Engineer: The target is a bacterial HTH cro/C1-type domain-containing protein, or possibly one domain of it: MQKRTVQRGRPAGSTTFDAELAQAFGVAVRALRTERGIAQETLANLAGIERSHMGKIERGEHAPTLAIIFKIAGALECSTAALMAEAENRLSASET

The starting design is an 83-residue minibinder: QRRRYYNAFRRMLRRLGLSPAAERRFLALFAQMLLAPPDDGDDDAAAAQQAQQMSPAERRARFMRQYEFMRRRVRRYLRRLAQ

Backbone model:
């Protein structure tokens, strides 16, 4: 069994594009959450995931699974399409 | 103020005829949201305290957004009951 390391908490592939995606998604989640006036712990509880996991997602340190994306969208009271659109806006905001 | 938004939400819920248990759950969630400091993420305590220095207008806007969010949740709950 491989030793557990800090690298297991890094975005998959560790490329700049993978990191940019994870960061854009995390920013989108945080933006939609704060827009609704929801604390991070409250969103985590509504989504059924641990607070520490939600924190990593919002900071872009962890790429969420598809199941987690649907849980977060449901907790935010929005569609996954709307959540992903916000993430795409954050990704293209780094370009003119 | 927070109390004004809480009372408005309670009045709205009372008109819907929810079970007492469902009503209590929605009220408890909204009360907890109203009391939570703005954007308390996993930032340090200093950043969270600075976020608490919002203007009165910004606070009112935040309360309105919280109210609207709770209305969406109640609406979804009612849709599920009708199915």
């Amino acid at each position: 069994m491989q030793k557990r390391t800090v690298q297991r908490g890094r975005p998959a592939g560790s490329t700049t594009f993978d990191a940019e995606l994870a960061q854009a998604f995390g920013v989108a989640v945080r933006a939609l959450r704060t827009e609704r006036g929801i604390a991070q712990e409250t969103l985590a509880n509504l989504a059924g995931i641990e607070r520490s996991h939600m924190g990593k997602i919002e900071r872009g340190e962890h790429a969420p699974t598809l199941a987690i994306i649907f849980k977060i969208a449901g907790a935010l009271e929005c569609s996954t399409a709307a959540l992903m659109a916000e993430a795409e806006n954050r990704l293209s905001a780094s370009e003119t | 103020q927070r109390r004004r938004y809480y009372n408005a939400f309670r009045r709205m819920l009372r008109r819907l005829g929810l079970s007492p248990a469902a009503e209590r759950r929605f009220l408890a969630l909204f009360a907890q949201m109203l009391l939570a400091p703005p954007d308390d993420g996993d930032d340090d305590a200093a950043a969270a305290q600075q976020a608490q220095q919002m203007s009165p207008a910004e606070r009112r806007a935040r309360f309105m957004r919280q109210y609207e969010f709770m209305r969406r949740r109640v609406r979804r709950y009612l849709r599920r009951l009708a199915q």

Where does it sit?

Analyst: Its second and fourth helices meet the target's Gly37–Ile38–Ala39 loop, nearby Thr42 and Leu46, and Glu77. An acidic binder loop faces the target's Arg30, Arg33 and Arg59. All structures and outcomes here are computed predictions, not measurements. Each candidate is compared with the parent, the best design so far.

Engineer: With L29V+D39E, is binding tightened or loosened?

Analyst: Loosened, by prediction. Binder Leu29 rests against target Leu46, which the shorter valine hardly reaches. Glu39 trades aspartate's salt bridge with target Arg33 for one with Arg51 and a hydrogen bond to the Gln40 backbone. Binder Met33 also settles against target Ile38, but the new contacts apparently fall short of compensating.

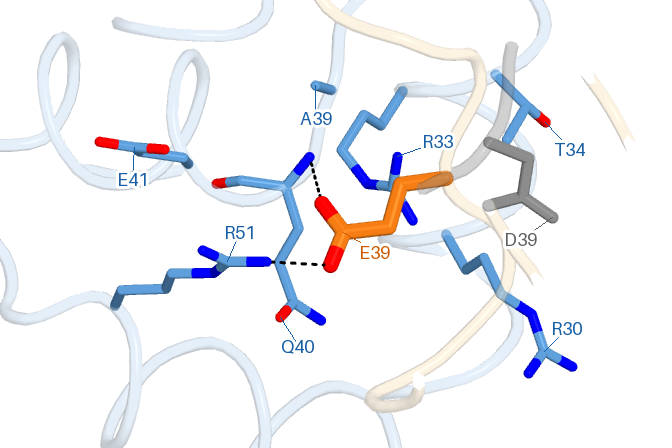
D39E near target Arg33, Gln40 and Arg51, with the old side chain gray, the new one orange and target residues blue. Each close-up shows one of several predicted models, with close polar atoms joined by dashes; a bond that most other predictions lack is treated as absent in the text.

Engineer: Is Q32N+R76A a gain or a loss?

Analyst: Seemingly a wash in the model, so the parent stays. Asn32 loses glutamine's hydrogen bond to target Thr42. Ala76 gives up a salt bridge with target Glu77 and a bond to the Gly74 backbone, and binder Arg62's bond to target Gly37 also goes. The contacts don't explain why this costs so little.

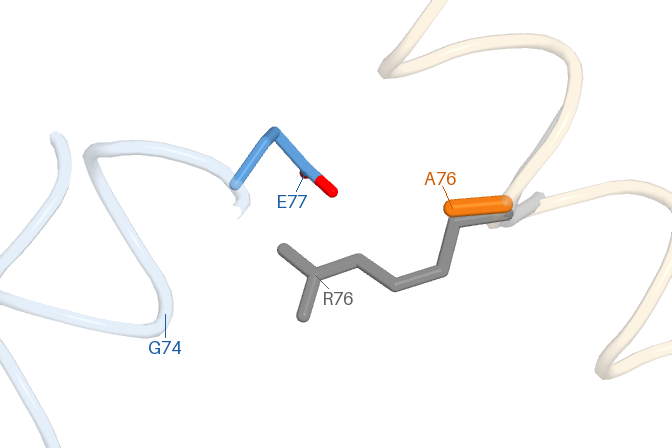
R76A beside target Gly74 and Glu77.

Engineer: Following D40K+G41I+D43L+R65Y, how does the binder compare with the parent?

Analyst: It is predicted to bind far worse, with no reliable placement on the target. In the parent, Arg65 bonds to the target's Glu35 backbone, while the three loop residues make little contact. Making that loop less acidic and less flexible near target arginines may be costly, but the edits can't be separated.

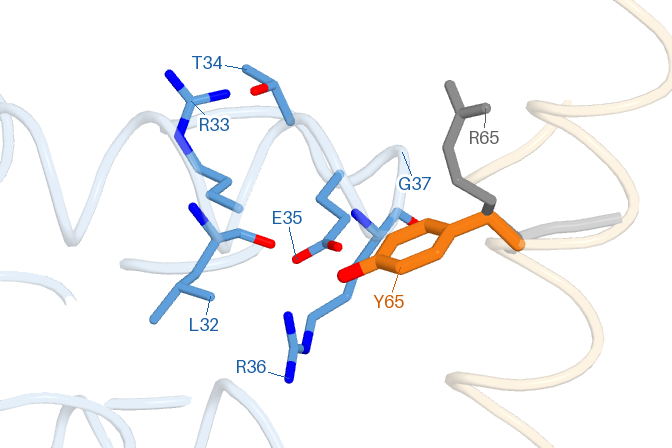
R65Y laid onto the earlier design's pose, near target Glu35 and Arg36.

Engineer: Does A36E hurt or help?

Analyst: It helps predicted binding and becomes the parent. The binder's Ala36 only grazes target Ala39. Glutamate is long enough to lie against that residue and hydrogen-bond to target Thr42. This edit comes alone, so the gain is its own, probably from pairing a carboxylate with a nearby hydroxyl.

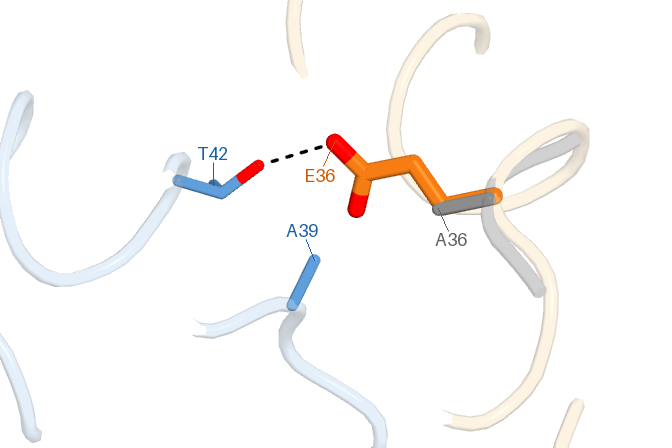
A36E beside target Ala39 and Thr42.

Engineer: Where does D39Y+R72Q land relative to the parent?

Analyst: Far below it in the predictions. Binder Asp39 fits against target Ala39 and bonds with Arg33 and the Gln40 backbone; tyrosine replaces all that with a hydrogen bond to Arg51. Gln72 removes a positive charge near target Arg36, but mostly loses arginine's contact with Glu77. Either loss could outweigh the eased repulsion.

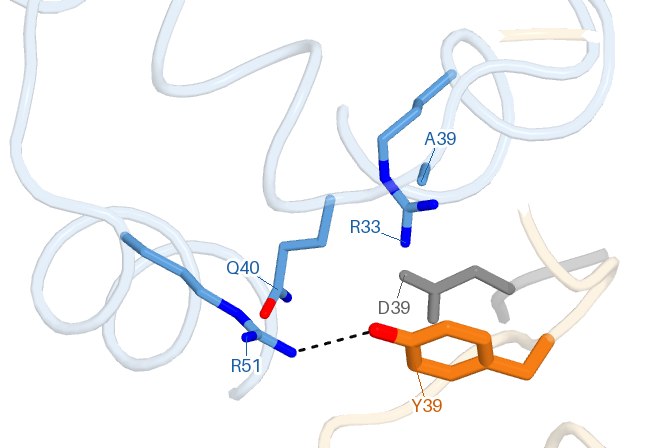
D39Y among target Arg33, Ala39, Gln40 and Arg51.

Engineer: Rank D42R+Q66E+R72A+R73Q against the parent: which binds more strongly?

Analyst: The parent, by a wide predicted margin; the candidate finds no dependable pose. The edits remove Asp42's salt bridge with target Arg59, Arg73's with target Glu77, and the Arg72 side chain lying against Glu77. They also replace Gln66, which bonds to the target's Gly37 backbone. Charge matching probably suffers at both ends of the site.

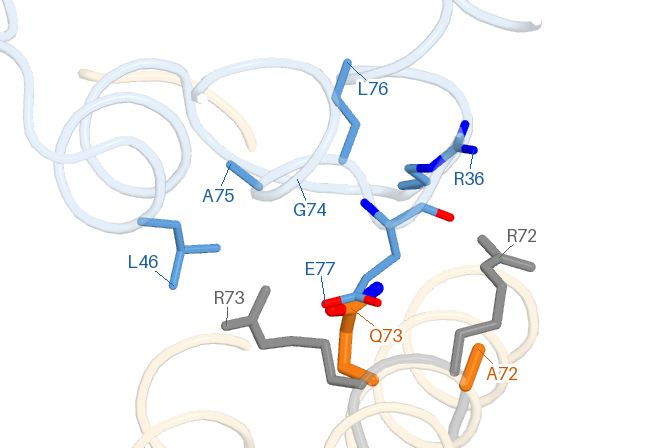
R73Q and R72A laid onto the earlier design's pose, near target Arg36, Leu46 and Glu77.

Engineer: Does A57E+R65A tighten or loosen binding?

Analyst: It tightens it, by the look of the model, and both edits carry forward. Binder position 57 has no lasting target contact either way. Ala65 gives up arginine's bond to the target's Glu35 backbone and nestles against Arg36, while binder Arg62 loses its bond to Gly37. These contacts don't account for the gain, though less positive charge near target Arg36 might contribute.

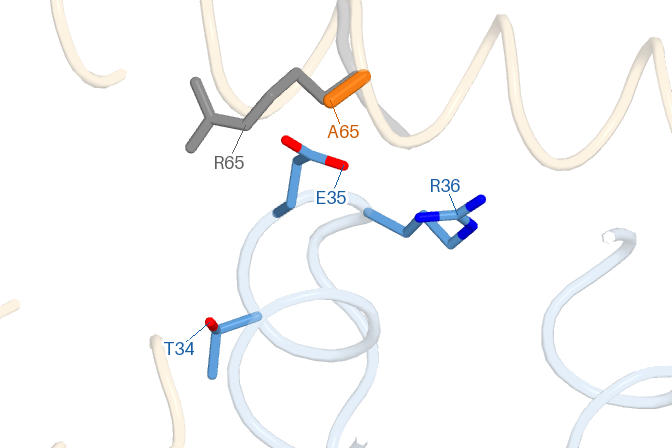
R65A near target Thr34, Glu35 and Arg36.

Engineer: In your view, is D40N+Q66M+R73W+R76E a gain or a loss?

Analyst: A large predicted loss, with no credible docking. In the parent, Arg73 and Arg76 form salt bridges with target Glu77. Tryptophan is bulky and neutral, and Glu76 would set acid against acid. Methionine also can't supply Gln66's hydrogen bond to target Gly37. Asn40 seems the mildest change, since Asp40 meets target Arg30 through its backbone.

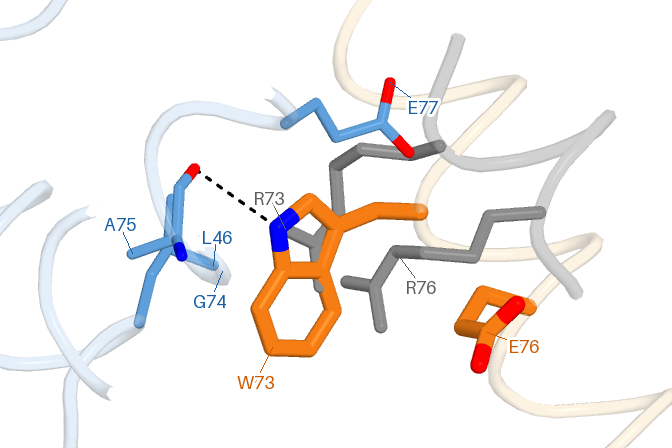
R73W and R76E near target Leu46, Gly74 and Glu77.

Engineer: After E58A, how does the binder compare?

Analyst: It is expected to bind comparably, and the edit isn't kept. Position 58 lies on the binder's fourth helix, but neither glutamate nor alanine holds any contact with the target there.

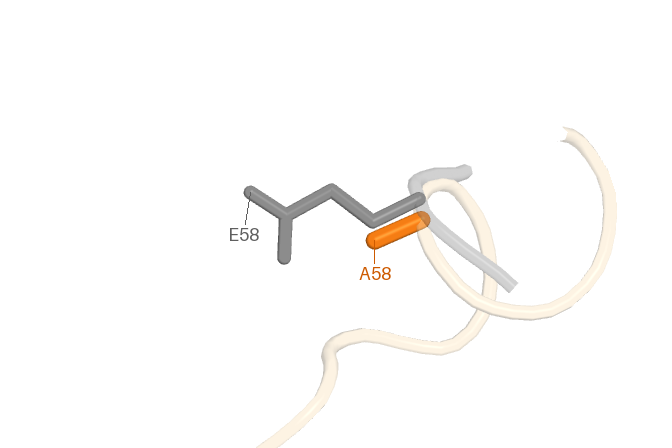
E58A, with no target residue close enough to draw.

Engineer: Say whether R62L+Q66L hurts or helps.

Analyst: It hurts badly in the prediction, leaving no trustworthy pose. The parent's Arg62 and Gln66 both press on target Gly37, and Gln66 hydrogen-bonds to its backbone. Glycine offers exposed polar backbone and no side chain, so leucines plausibly cover that backbone without satisfying it.

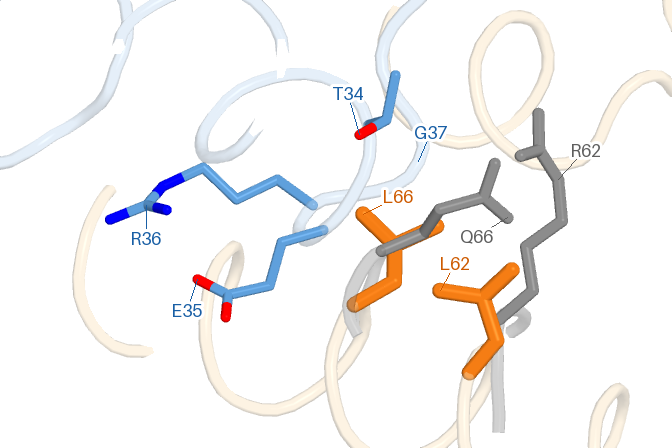
R62L and Q66L laid onto the earlier design's pose, near target Arg36 and Gly37.

Engineer: Where does R10K land?

Analyst: On par with the parent, as modelled, and it isn't adopted. The swap keeps a positive charge on the binder's first helix, where neither residue engages the target.

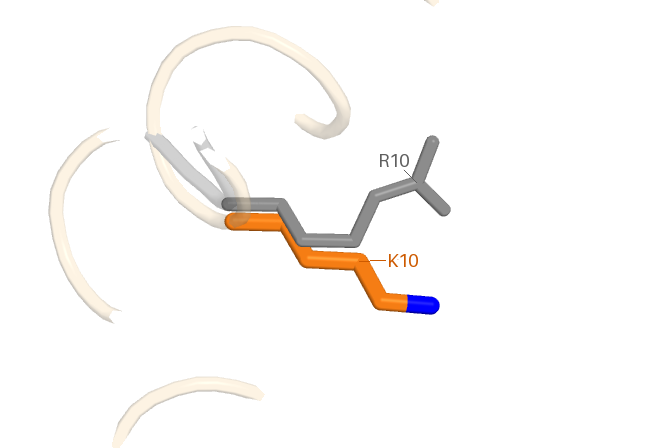
R10K, with no target residue within drawing range.

Engineer: Which binds more strongly, L13V+M33I+D44P+A65R or the parent?

Analyst: The candidate appears stronger in the model and becomes the parent. Binder Met33 only brushes the target loop, whereas the branched Ile33 fits against target Ile38 and Thr42. Arg65 returns with its bond to the target's Glu35 backbone. Binder Glu36 and Arg62 gain bonds to the backbone of target Ala39 and Gly37, respectively. Val13 and Pro44 make no stable target contact. Better packing at 33 is an attractive explanation, but it isn't isolated.

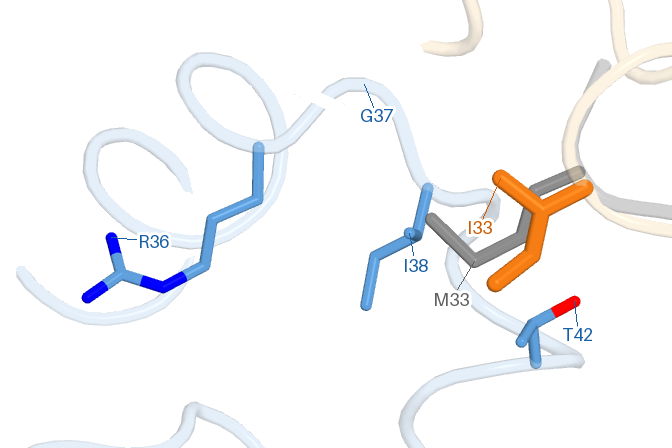
M33I near target Gly37, Ile38 and Thr42.

Engineer: With I33M+Q66K, is binding tightened or loosened?

Analyst: Greatly loosened, according to the prediction. Methionine gives up isoleucine's snug fit with target Ile38 and Thr42. Lys66 still touches target Gly37 but lacks glutamine's backbone bond, and binder Arg62 comes away from Gly37 altogether. The target loop seems to lose support on both sides.

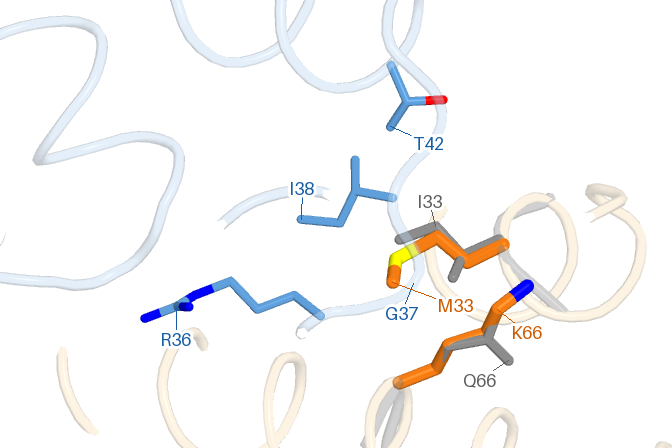
I33M and Q66K around target Gly37, Ile38 and Thr42.

Engineer: Is Q32R+E36D+D42N+Q66M a gain or a loss?

Analyst: A loss, as computed. Arg32 lacks glutamine's hydrogen bond to target Thr42, neutral Asn42 drops the salt bridge with target Arg30, and Met66 touches target Gly37 without bonding. Asp36 preserves glutamate's bonds to target Ala39 and Thr42 and adds contact with Ile38, so the other edits are likelier causes.

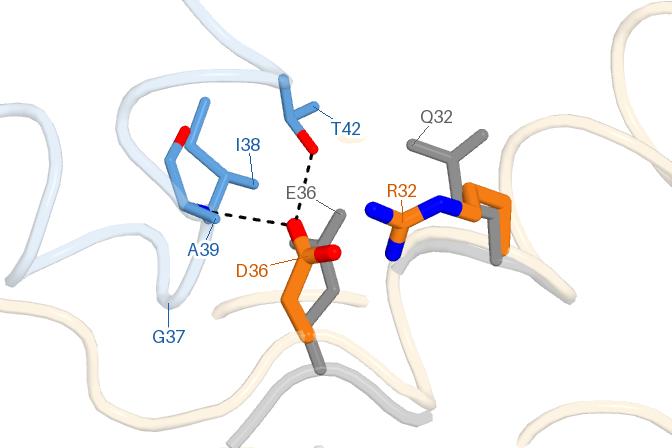
E36D and Q32R near target Ile38, Ala39 and Thr42.

Engineer: Following Q32M+E36A+M64R+R73V, how does binding compare?

Analyst: It is predicted to be far worse than the parent's. Met32 and Ala36 both forfeit hydrogen bonds to target Thr42, and Ala36 also loses the bond to the Ala39 backbone. Val73 still touches target Glu77, but has no charge to pair with it and no longer reaches Leu46. Binder position 64 stays out of contact. The polar losses probably add up.

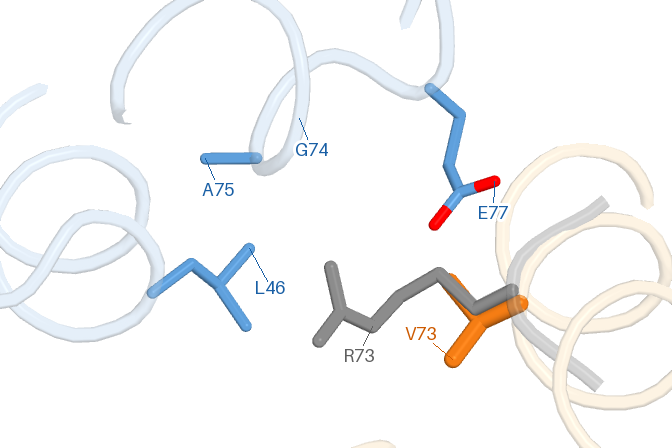
R73V near target Leu46 and Glu77.

Engineer: Does I33L+R62M hurt or help?

Analyst: It hurts modelled binding. Leu33 keeps contact with target Ile38 but not Thr42, and Met62 loses arginine's bond to target Gly37, scarcely reaching it. The binder's loop also shifts its contacts: Pro38 meets target Thr34 and Gly37, while Glu36 and Asp39 leave target Ala39. Side-chain shape at 33 may matter, though the edit at 62 could be responsible.

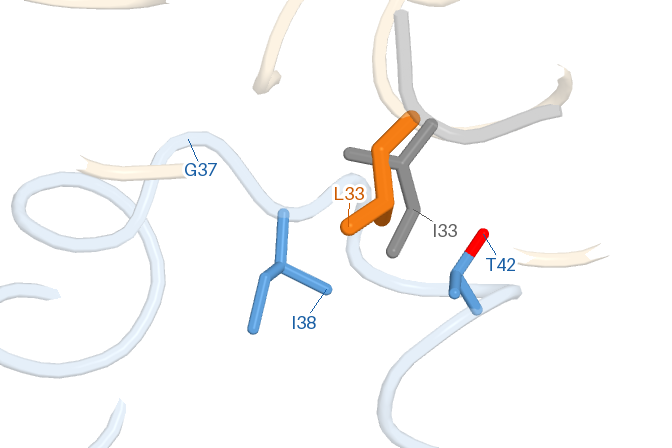
I33L near target Gly37, Ile38 and Thr42.

Engineer: Where does E36A+D40N land?

Analyst: Below the parent, by prediction. Ala36 loses the bonds to target Thr42 and the Ala39 backbone, and binder Ile33 slips off Thr42. Asn40 retains its backbone bond to target Arg30. That points toward position 36, consistent with the earlier gain from A36E alone, although the lost charge at 40 may contribute.

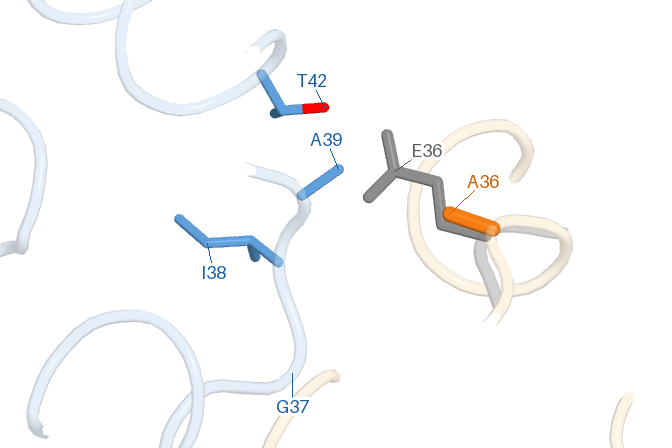
E36A near target Ile38, Ala39 and Thr42.

Engineer: Which design is best overall?

Analyst: The one with L13V+M33I+A36E+D44P+A57E relative to the start, and Arg65 restored. It is predicted to bind far better than the starting design, with a confidently modelled interface: QRRRYYNAFRRMVRRLGLSPAAERRFLALFAQILLEPPDDGDDPAAAAQQAQQMSPEERRARFMRQYEFMRRRVRRYLRRLAQ

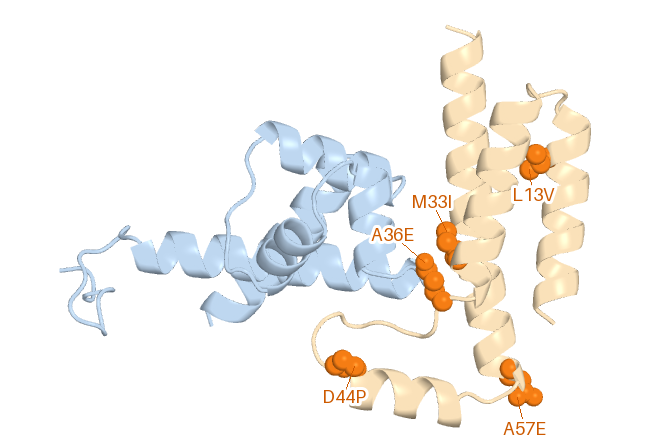
The whole final complex, with the target pale blue, the binder pale orange and side chains that differ from the start as orange spheres.

Engineer: What does this target want from a binder?

Analyst: The predictions favor polar partners for its exposed loop backbone, with hydrophobic packing alongside. The clearest evidence is for glutamate at binder position 36, reaching target Ala39 and Thr42; aspartate makes similar contacts. Gln66 and Arg62 bond to target Gly37, and every candidate replacing either fares worse, though always with other edits present.

For packing, they favor Ile33 against target Ile38 and Thr42, and Leu29 against Leu46. Binder Phe69 lies against target Arg36, Ile38, Leu46, Leu76 and Glu77, but is never varied.

For charge, they favor Asp39 and Asp42 facing the target's arginines, and Arg73, supported by Arg72, at target Glu77. Binder Gln32, Arg65 and Arg76 look more negotiable despite their hydrogen bonds, and conservative or small replacements at noncontacting positions 10 and 58 change little.

The changes to avoid, on these predictions, are hydrophobic replacements for the residues bonding to Gly37, alanine at 36, positive or bulky residues in the acidic loop, and stripping the positive charge around Glu77.